A binder for this site on the SseB protein N-terminal domain-containing protein from Sulfolobaceae faced a mixed chemical problem. The surface combined acidic side chains, which are costly to pull out of water without a partner, with exposed backbone and hydrophobic spots, including a tyrosine ring. The binder was a nanobody, numbered here sequentially along its chain.

Target sequence: MDKELLNFLLNNEPQRIYKDDKYLEILNKLSEIDAKLQLLLKSKPNKSICEQILGKTYVIVSASEIDPKLHPSLFILDLDGEKVLVTFKDTIELLKMYFMIYKDQVEIKIPRRLTPLFGFLKKNGLIYLDHEDMTYKFV

Starting nanobody: EVQLVESGGGVVQPGGSLRLSCVASRIDVSKSHMAWYRQTPGNQRDWLATILSDGKLVYADSVKGRFTVSRDNAKNTVYLQMNSLRPEDTALYYCRDVKGNYWGQGTLVTVSS

Structure prediction before any mutation:
């Protein structure tokens, strides 16, 4: 997300909100849905793959436990033909944004919740630092 | 069907060197990302080094400076040169076609007196 756009939205939101009641209504409904989803995730005794990802940022599971066609929001990366890394596609896109912003300092500057995913990718040779532009890239 | 065949493993003393080979068939190593891994019993496979299709070389911190990956496109072969070997380098070494997710059967390296 562009920092200039974010700053504009934060600094000018009150006036635009009054002019767009439909937009404010949508935001309120999204917030309600998010709150209900978080409550449901906390109260469940058994954890789905999505709940495990929310708690640990990523999981390693058997490839036979997941069908990519049934989970279009998940990023699934084959590790060794038997195990796969699973996380949200949005998490990967966020990480790619940090690669571009922080360059070779990204390991130090990413949010700490993403540090285990970054470390796993680097340790397993799934990302590398390209010295031509000092940016981490996926293999 | 794609096949990767590793060779060059053996017994070597600490401080010694070995060169592993991975001969590929039914894929073109120059157009794939080719990687080396190793595994000890009871543990996950550890990534060591990759040669990307564009020729860039990437190494795990644990082997940087001691191991070198290379390839010979005419022989469709990828190499892992291992120098300054230590007892903890004892493992089964695998070659992998990363994008196609094909693995070789492995070659055993033992580092001991």
């Amino acid at each position: 997300m562009d920092k200039e756009l974010l700053n504009f939205l934060l600094n000018n939101e009150p006036q635009r909100i009054y002019k767009d009641d439909k937009y404010l209504e949508i935001l309120n409904k999204l917030s309600e849905i998010d709150a209900k989803l978080q409550l449901l995730l906390k109260s469940k005794p058994n954890k789905s793959i999505c709940e495990q990802i929310l708690g640990k940022t990523y999981v390693i599971v058997s490839a036979s436990e997941i069908d990519p066609k049934l989970h279009p929001s998940l990023f699934i990366l084959d590790l060794d033909g038997e195990k796969v890394l699973v996380t949200f596609k949005d998490t990967i896109e966020l990480l790619k944004m940090y690669f571009m912003i922080y360059k070779d300092q990204v390991e130090i500057k990413i949010p700490r919740r993403l540090t285990p995913l970054f470390g796993f990718l680097k340790k397993n040779g799934l990302i590398y630092l390209d010295h031509e532009d000092m940016t981490y890239k996926f293999v | 069907e794609v096949q990767l065949v590793e060779s060059g493993g053996g017994v070597v003393q600490p401080g010694g060197s070995l060169r592993l080979s991975c001969v590929a068939s039914r894929i073109d190593v120059s157009k794939s990302h080719m990687a080396w891994y190793r595994q000890t019993p009871g543990n996950q496979r550890d990534w060591l080094a990759t040669i990307l299709s564009d020729g860039k070389l990437v190494y795990a911190d644990s082997v940087k400076g001691r191991f070198t990956v290379s390839r010979d496109n005419a022989k469709n072969t990828v190499y892992l040169q291992m120098n300054s070997l230590r007892p903890e380098d004892t493992a089964l070494y695998y070659c992998r076609d990363v994008k196609g997710n094909y693995w070789g059967q492995g070659t055993l390296v033992t580092v001991s007196s």

All structures and binding outcomes here were computed, and none was measured.

In the starting model, the nanobody's CDR2 laid Leu52 and Val58 against target Tyr128, while Lys56 formed salt bridges with target Asp130 and Glu132. His33 in CDR1 rested on target Val139. In CDR3, Arg96 and Asn101 hydrogen-bonded to target Asp78. From the framework, Trp47 covered target Asn124 and Gly125, and Trp103 met target Asp80. This design was the first baseline, meaning the best so far, on which replacements were made.

## Round 1: positions 58 and 101

The binder with glycine in place of Val58 and aspartate in place of Asn101 was predicted to underperform the baseline by a wide margin. No reliable binding pose emerged. Glycine removed the side chain that had touched target Tyr128, and aspartate put a negative charge where an amide had bonded to target Asp78. Either could have been responsible.

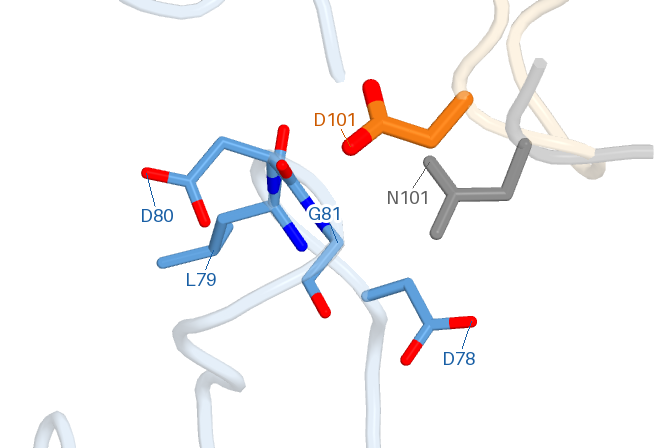
Aspartate in place of Asn101 near target Asp78 and Asp80, with the old side chain gray, the new one orange and target residues blue. The close-ups each come from a single predicted structure, whose polar contacts are dashed; the description keeps to bonds found in a majority of the models.

## Round 2: position 33

With tyrosine in place of His33, the modelled complex was likely much looser than the baseline's. Histidine had rested against target Val139, whereas the variant could not be placed with confidence. The longer phenol side chain may have needed more room than this spot offered.

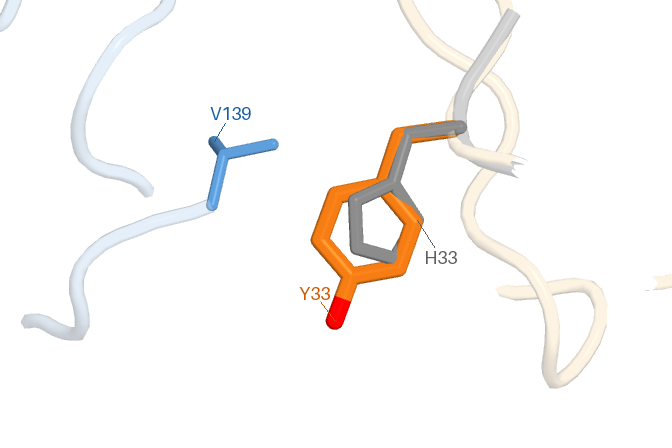
Tyrosine in place of His33, beside target Val139.

## Round 3: positions 56 and 96

For tyrosine in place of Lys56 and lysine in place of Arg96, predicted affinity declined steeply. The model gave no dependable arrangement. Tyrosine could not supply the charge that had paired with target Asp130 and Glu132, and lysine lacked the guanidinium group of Arg96, which had bonded to the backbone of target Asp78. Their effects could not be separated.

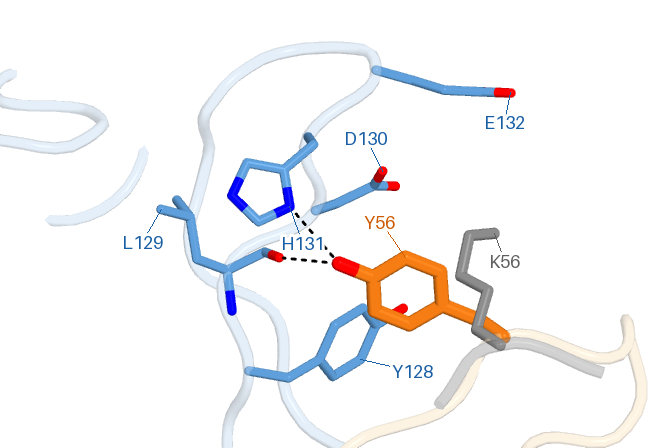
Tyrosine in place of Lys56, with target Tyr128, Asp130 and Glu132.

## Round 4: positions 33 and 101

The binder carrying leucine in place of His33 and glycine in place of Asn101 was predicted to fall far short of the baseline. Its position on the target was uncertain. Leucine might seem a natural partner for target Val139, but it discarded histidine's polarity and flat shape, while glycine gave up the side-chain bond to target Asp78. This round alone could not assign blame.

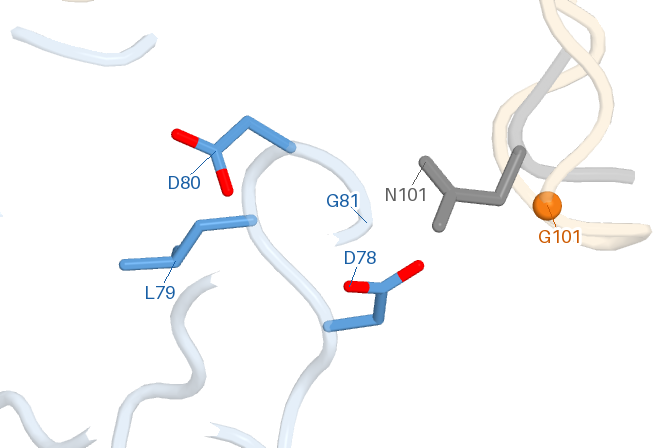
Glycine in place of Asn101, near target Asp78 to Gly81.

## Round 5: position 28

With threonine in place of Asp28, the computed complex was likely about as tight as before. Neither side chain at this CDR1 position kept a steady contact with the target, which probably explained why removing the charge mattered so little. The replacement was not kept.

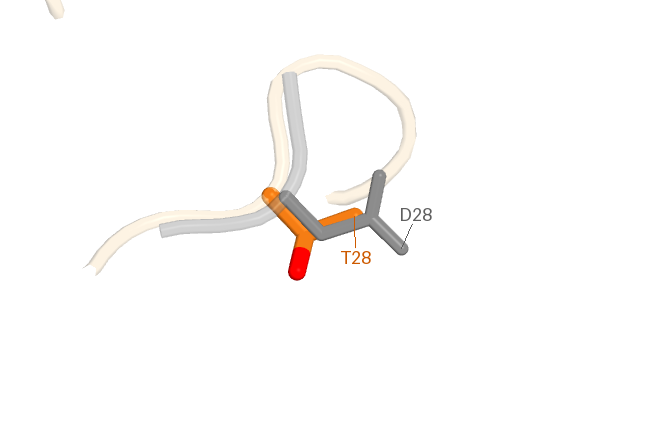
Threonine in place of Asp28, with no target residue close enough to draw.

## Round 6: positions 33 and 101

Methionine in place of His33, with tyrosine in place of Asn101, brought a large decline in predicted affinity. No trustworthy pose was found. A flexible, nonpolar chain had replaced the ring beside target Val139, and a bulky aromatic had replaced the small amide at target Asp78. Poor fit at either spot was plausible.

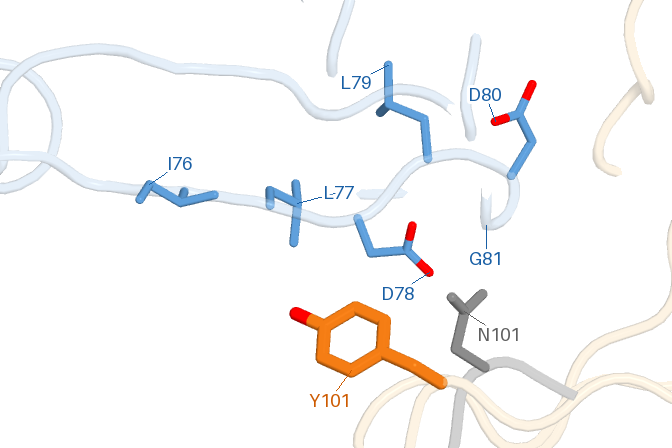
Tyrosine in place of Asn101, alongside target Ile76 to Gly81.

## Round 7: positions 56 and 96

The binder with arginine in place of Lys56 and glycine in place of Arg96 was expected to bind more weakly than the baseline. Its docking was unresolved. Arginine preserved the charge that had faced target Asp130 and Glu132, though in a larger, flatter group. Glycine removed both a positive charge and the side chain that had reached the backbone of target Asp78.

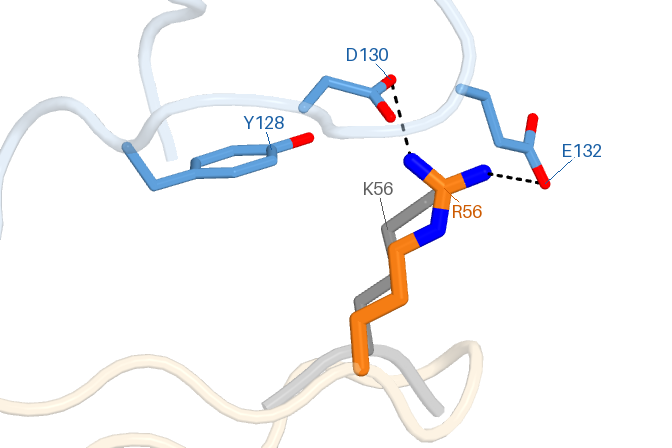
Arginine in place of Lys56, near target Tyr128, Asp130 and Glu132.

## Round 8: position 56

With leucine in place of Lys56, the predicted complex was likely far looser. No convincing pose remained. This lone replacement showed that the position mattered in the model. Leucine offered hydrocarbon but no charge to pair with target Asp130 and Glu132, so losing the salt bridges was a reasonable explanation.

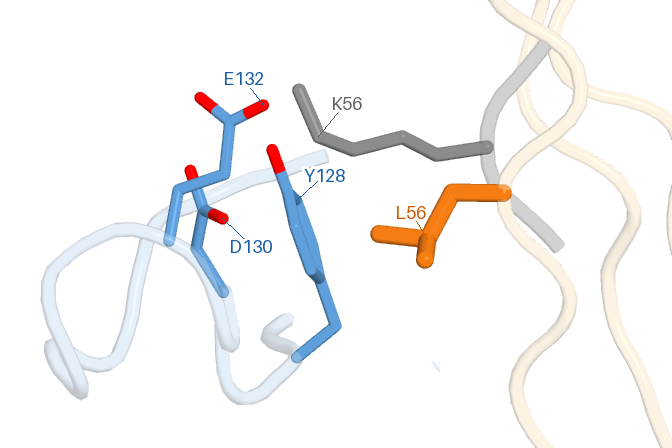
Leucine in place of Lys56, with target Tyr128, Asp130 and Glu132.

## Round 9: positions 56 and 96

Predicted affinity dropped sharply with arginine in place of Lys56 and serine in place of Arg96. Again the binder had no well-defined placement. Serine can hydrogen-bond, but was probably too short to reach the backbone of target Asp78. Since arginine at 56 was only tried alongside the loss of Arg96, its own suitability for the target's acidic pair stayed unknown.

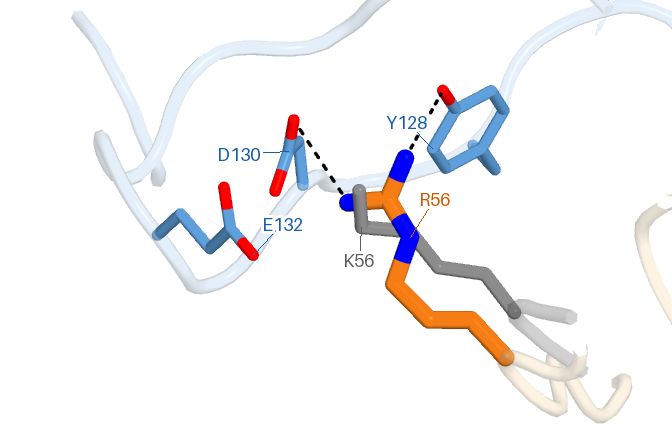
Arginine in place of Lys56, shown against target Tyr128, Asp130 and Glu132.

## Round 10: positions 52 and 101

The binder with phenylalanine in place of Leu52 and arginine in place of Asn101 was predicted to trail the baseline badly. On paper, phenylalanine could stack on target Tyr128 and arginine could pair with target Asp78, yet no credible pose appeared. Both were larger than the residues they replaced, so crowding was one possibility.

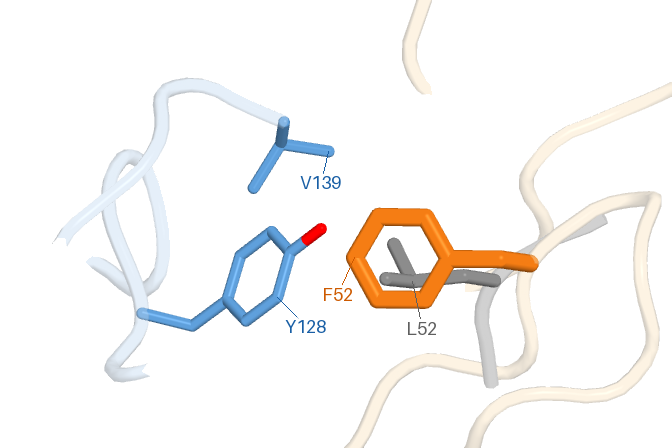
Phenylalanine in place of Leu52, near target Tyr128 and Val139.

## Round 11: position 58

With leucine in place of Val58, the modelled complex was likely tighter than the baseline's. Leucine lay against target Tyr128 as valine had, and its extra reach may have covered the ring better. Elsewhere, the binder's Arg45 gained contact with target Asp80 and Trp103 gained a hydrogen bond to target Asp78, while Lys56 lost its salt bridge to target Asp130. These shifts suggested that the whole binder had settled a little differently. The Leu58 design became the baseline.

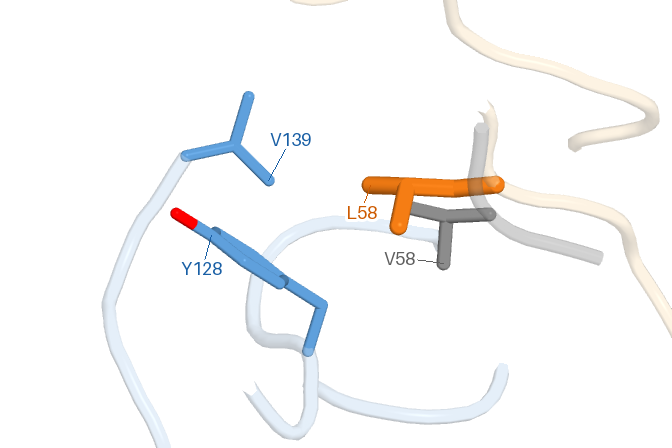
Leucine in place of Val58, with target Tyr128 and Val139.

## Round 12: positions 33 and 101

Asparagine in place of His33, together with glycine in place of Asn101, improved predicted affinity over the new baseline. Asparagine kept the contact with target Val139 using a smaller, still polar side chain. Glycine had no steady target contact, so the old bond from position 101 to target Asp78 was dispensable here.

The contacts did not explain the gain, and neither replacement could be credited alone. Gly101 had also appeared in round 4, which cast suspicion on Leu33 there, although position 58 differed too. Both replacements joined Leu58 in the baseline.

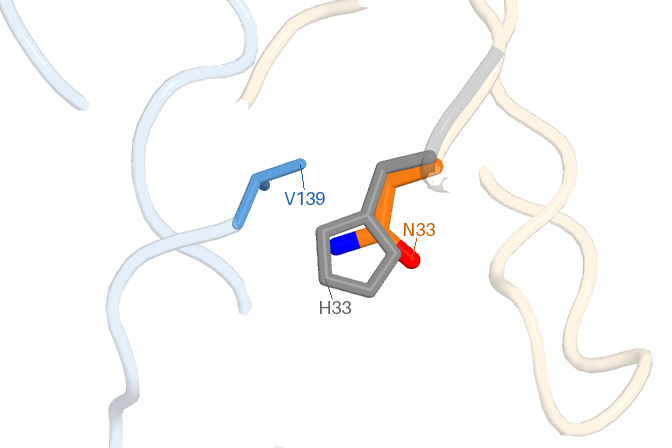
Asparagine in place of His33, beside target Val139.

## Round 13: positions 33 and 50

The binder with valine in place of Asn33 and tyrosine in place of Thr50 was predicted to bind far more weakly than the baseline. It could not be docked reliably. Asn33 had sat against target Val139, and Thr50 in CDR2 had only grazed it. A branched, nonpolar residue and a large ring may have been a poor match for the space around that valine.

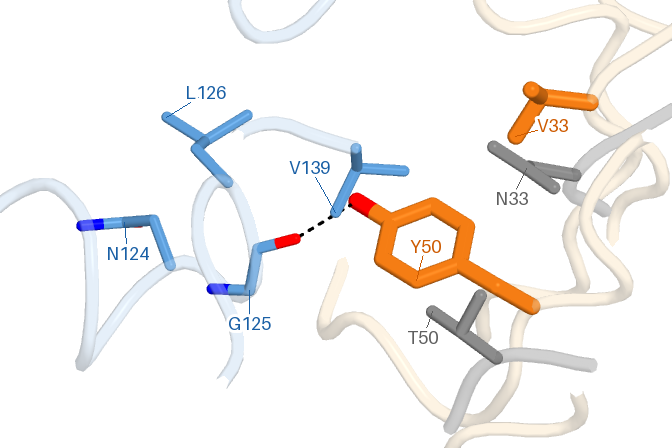
Tyrosine in place of Thr50 and valine in place of Asn33, with target Asn124, Gly125, Leu126 and Val139.

## Round 14: positions 52 and 96

With valine in place of Leu52 and lysine in place of Arg96, the computed complex was likely much looser. Here there was a pose to inspect. The shorter valine only brushed target Tyr128, where leucine had made solid contact. Lysine exchanged arginine's backbone hydrogen bond for a salt bridge with target Asp78, and the binder's Tyr37 lost its hydrogen bond to the backbone of target Asn124. The new salt bridge evidently did not make up for what was lost.

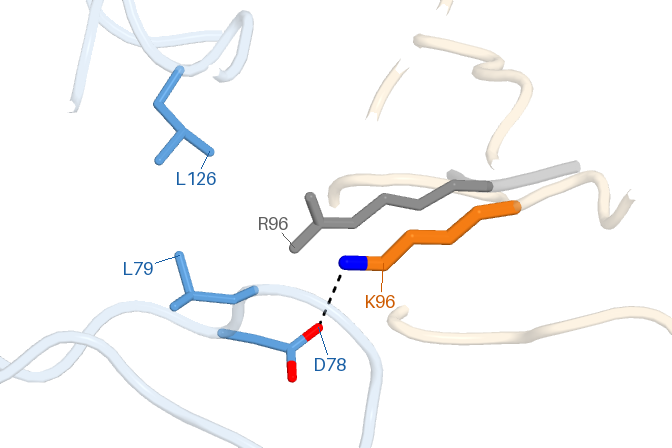
Lysine in place of Arg96, near target Asp78, Leu79 and Leu126.

## Round 15: positions 33 and 58

For aspartate in place of both Asn33 and Leu58, predicted affinity fell heavily. The model settled on no clear pose. The old side chains had touched target Val139 and Tyr128, respectively. Burying carboxylates against those residues would be costly, and the site's acidic groups may have added repulsion.

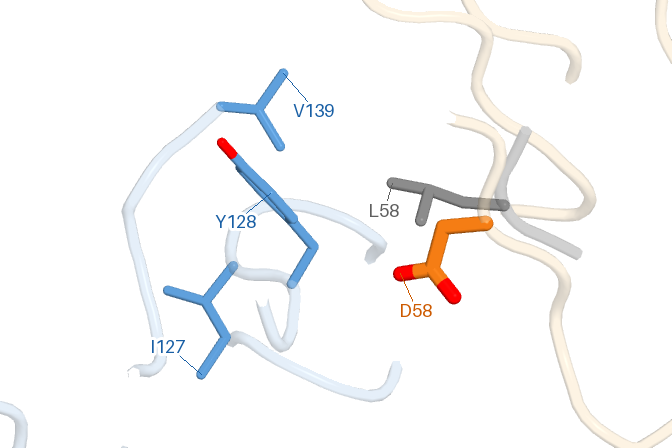
Aspartate in place of Leu58, near target Ile127, Tyr128 and Val139.

## Round 16: positions 50 and 52

The binder with serine in place of Thr50 and phenylalanine in place of Leu52 was expected to underperform the baseline greatly. Its placement was unreliable. Serine trimmed a methyl from a residue that scarcely met target Val139, while phenylalanine enlarged one already against target Tyr128. Its presence in round 10 as well made phenylalanine the likelier cause, though it was never tested alone.

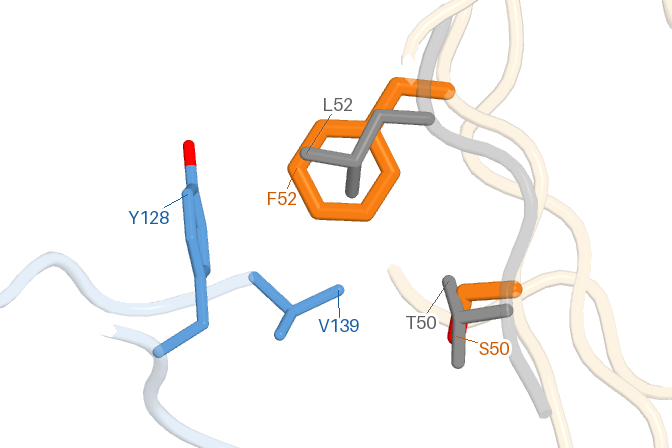
Phenylalanine in place of Leu52 and serine in place of Thr50, with target Tyr128 and Val139.

## Round 17: position 58

With threonine in place of Leu58, the predicted complex was likely looser than the baseline's. Threonine still touched target Tyr128, and the binder's Lys56 gained packing against target Asp130. A shorter, more polar side chain probably covered the ring less well, consistent with leucine's advantage over valine. Leu58 stayed.

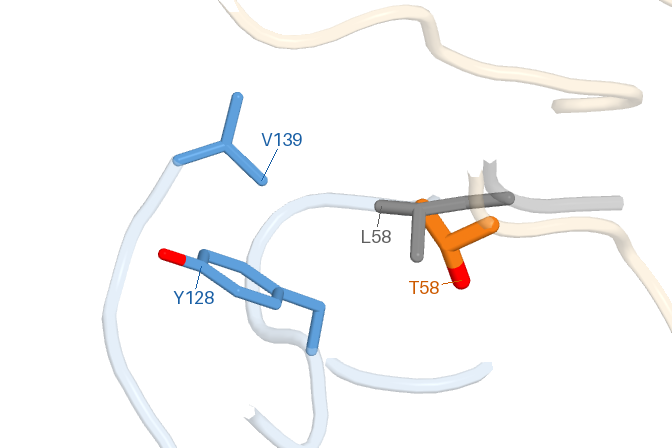
Threonine in place of Leu58, beside target Tyr128 and Val139.

## What the predictions favored

The best design came from round 12 and differed from the start by Asn33, Leu58 and Gly101. It was predicted to bind far better than the starting nanobody, with moderate confidence in the modelled interface.

Final nanobody: EVQLVESGGGVVQPGGSLRLSCVASRIDVSKSNMAWYRQTPGNQRDWLATILSDGKLLYADSVKGRFTVSRDNAKNTVYLQMNSLRPEDTALYYCRDVKGGYWGQGTLVTVSS

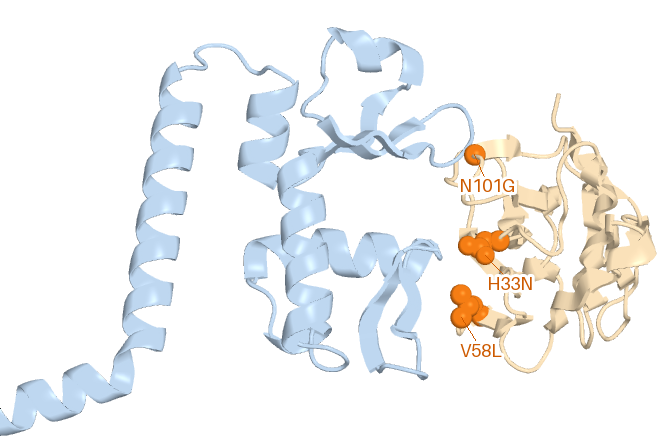
The final complex, with the target pale blue, the binder pale orange and side chains that differ from the start as orange spheres.

The predictions favored medium-sized aliphatic side chains against target Tyr128, with leucine at both 52 and 58. The clearest evidence was at 58, where single replacements put leucine ahead of valine and threonine. They also favored Lys56, whose salt bridges to target Asp130 and Glu132 were both present in the final model. Beside target Val139, which the binder's Val98 also touched, a compact, neutral, polar residue such as Asn33 fared best.

At target Asp78, the favored design kept Arg96 for the backbone hydrogen bond and needed no side chain at 101. Its framework shared the work: Trp103 bonded to target Asp78 and lay against Leu79 and Asp80, Arg45 met target Asp80, Tyr37 bonded to the backbone of target Asn124, and Trp47 covered target Asn124 and Gly125. Those framework positions were never varied.

The predictions argued against tyrosine at 33 and leucine at 56. More tentatively, because the replacements came in pairs, they disfavored nonpolar residues at 33, aromatic bulk at 50 or 52, shortening Leu52, replacing Arg96, and adding negative charge at the interface.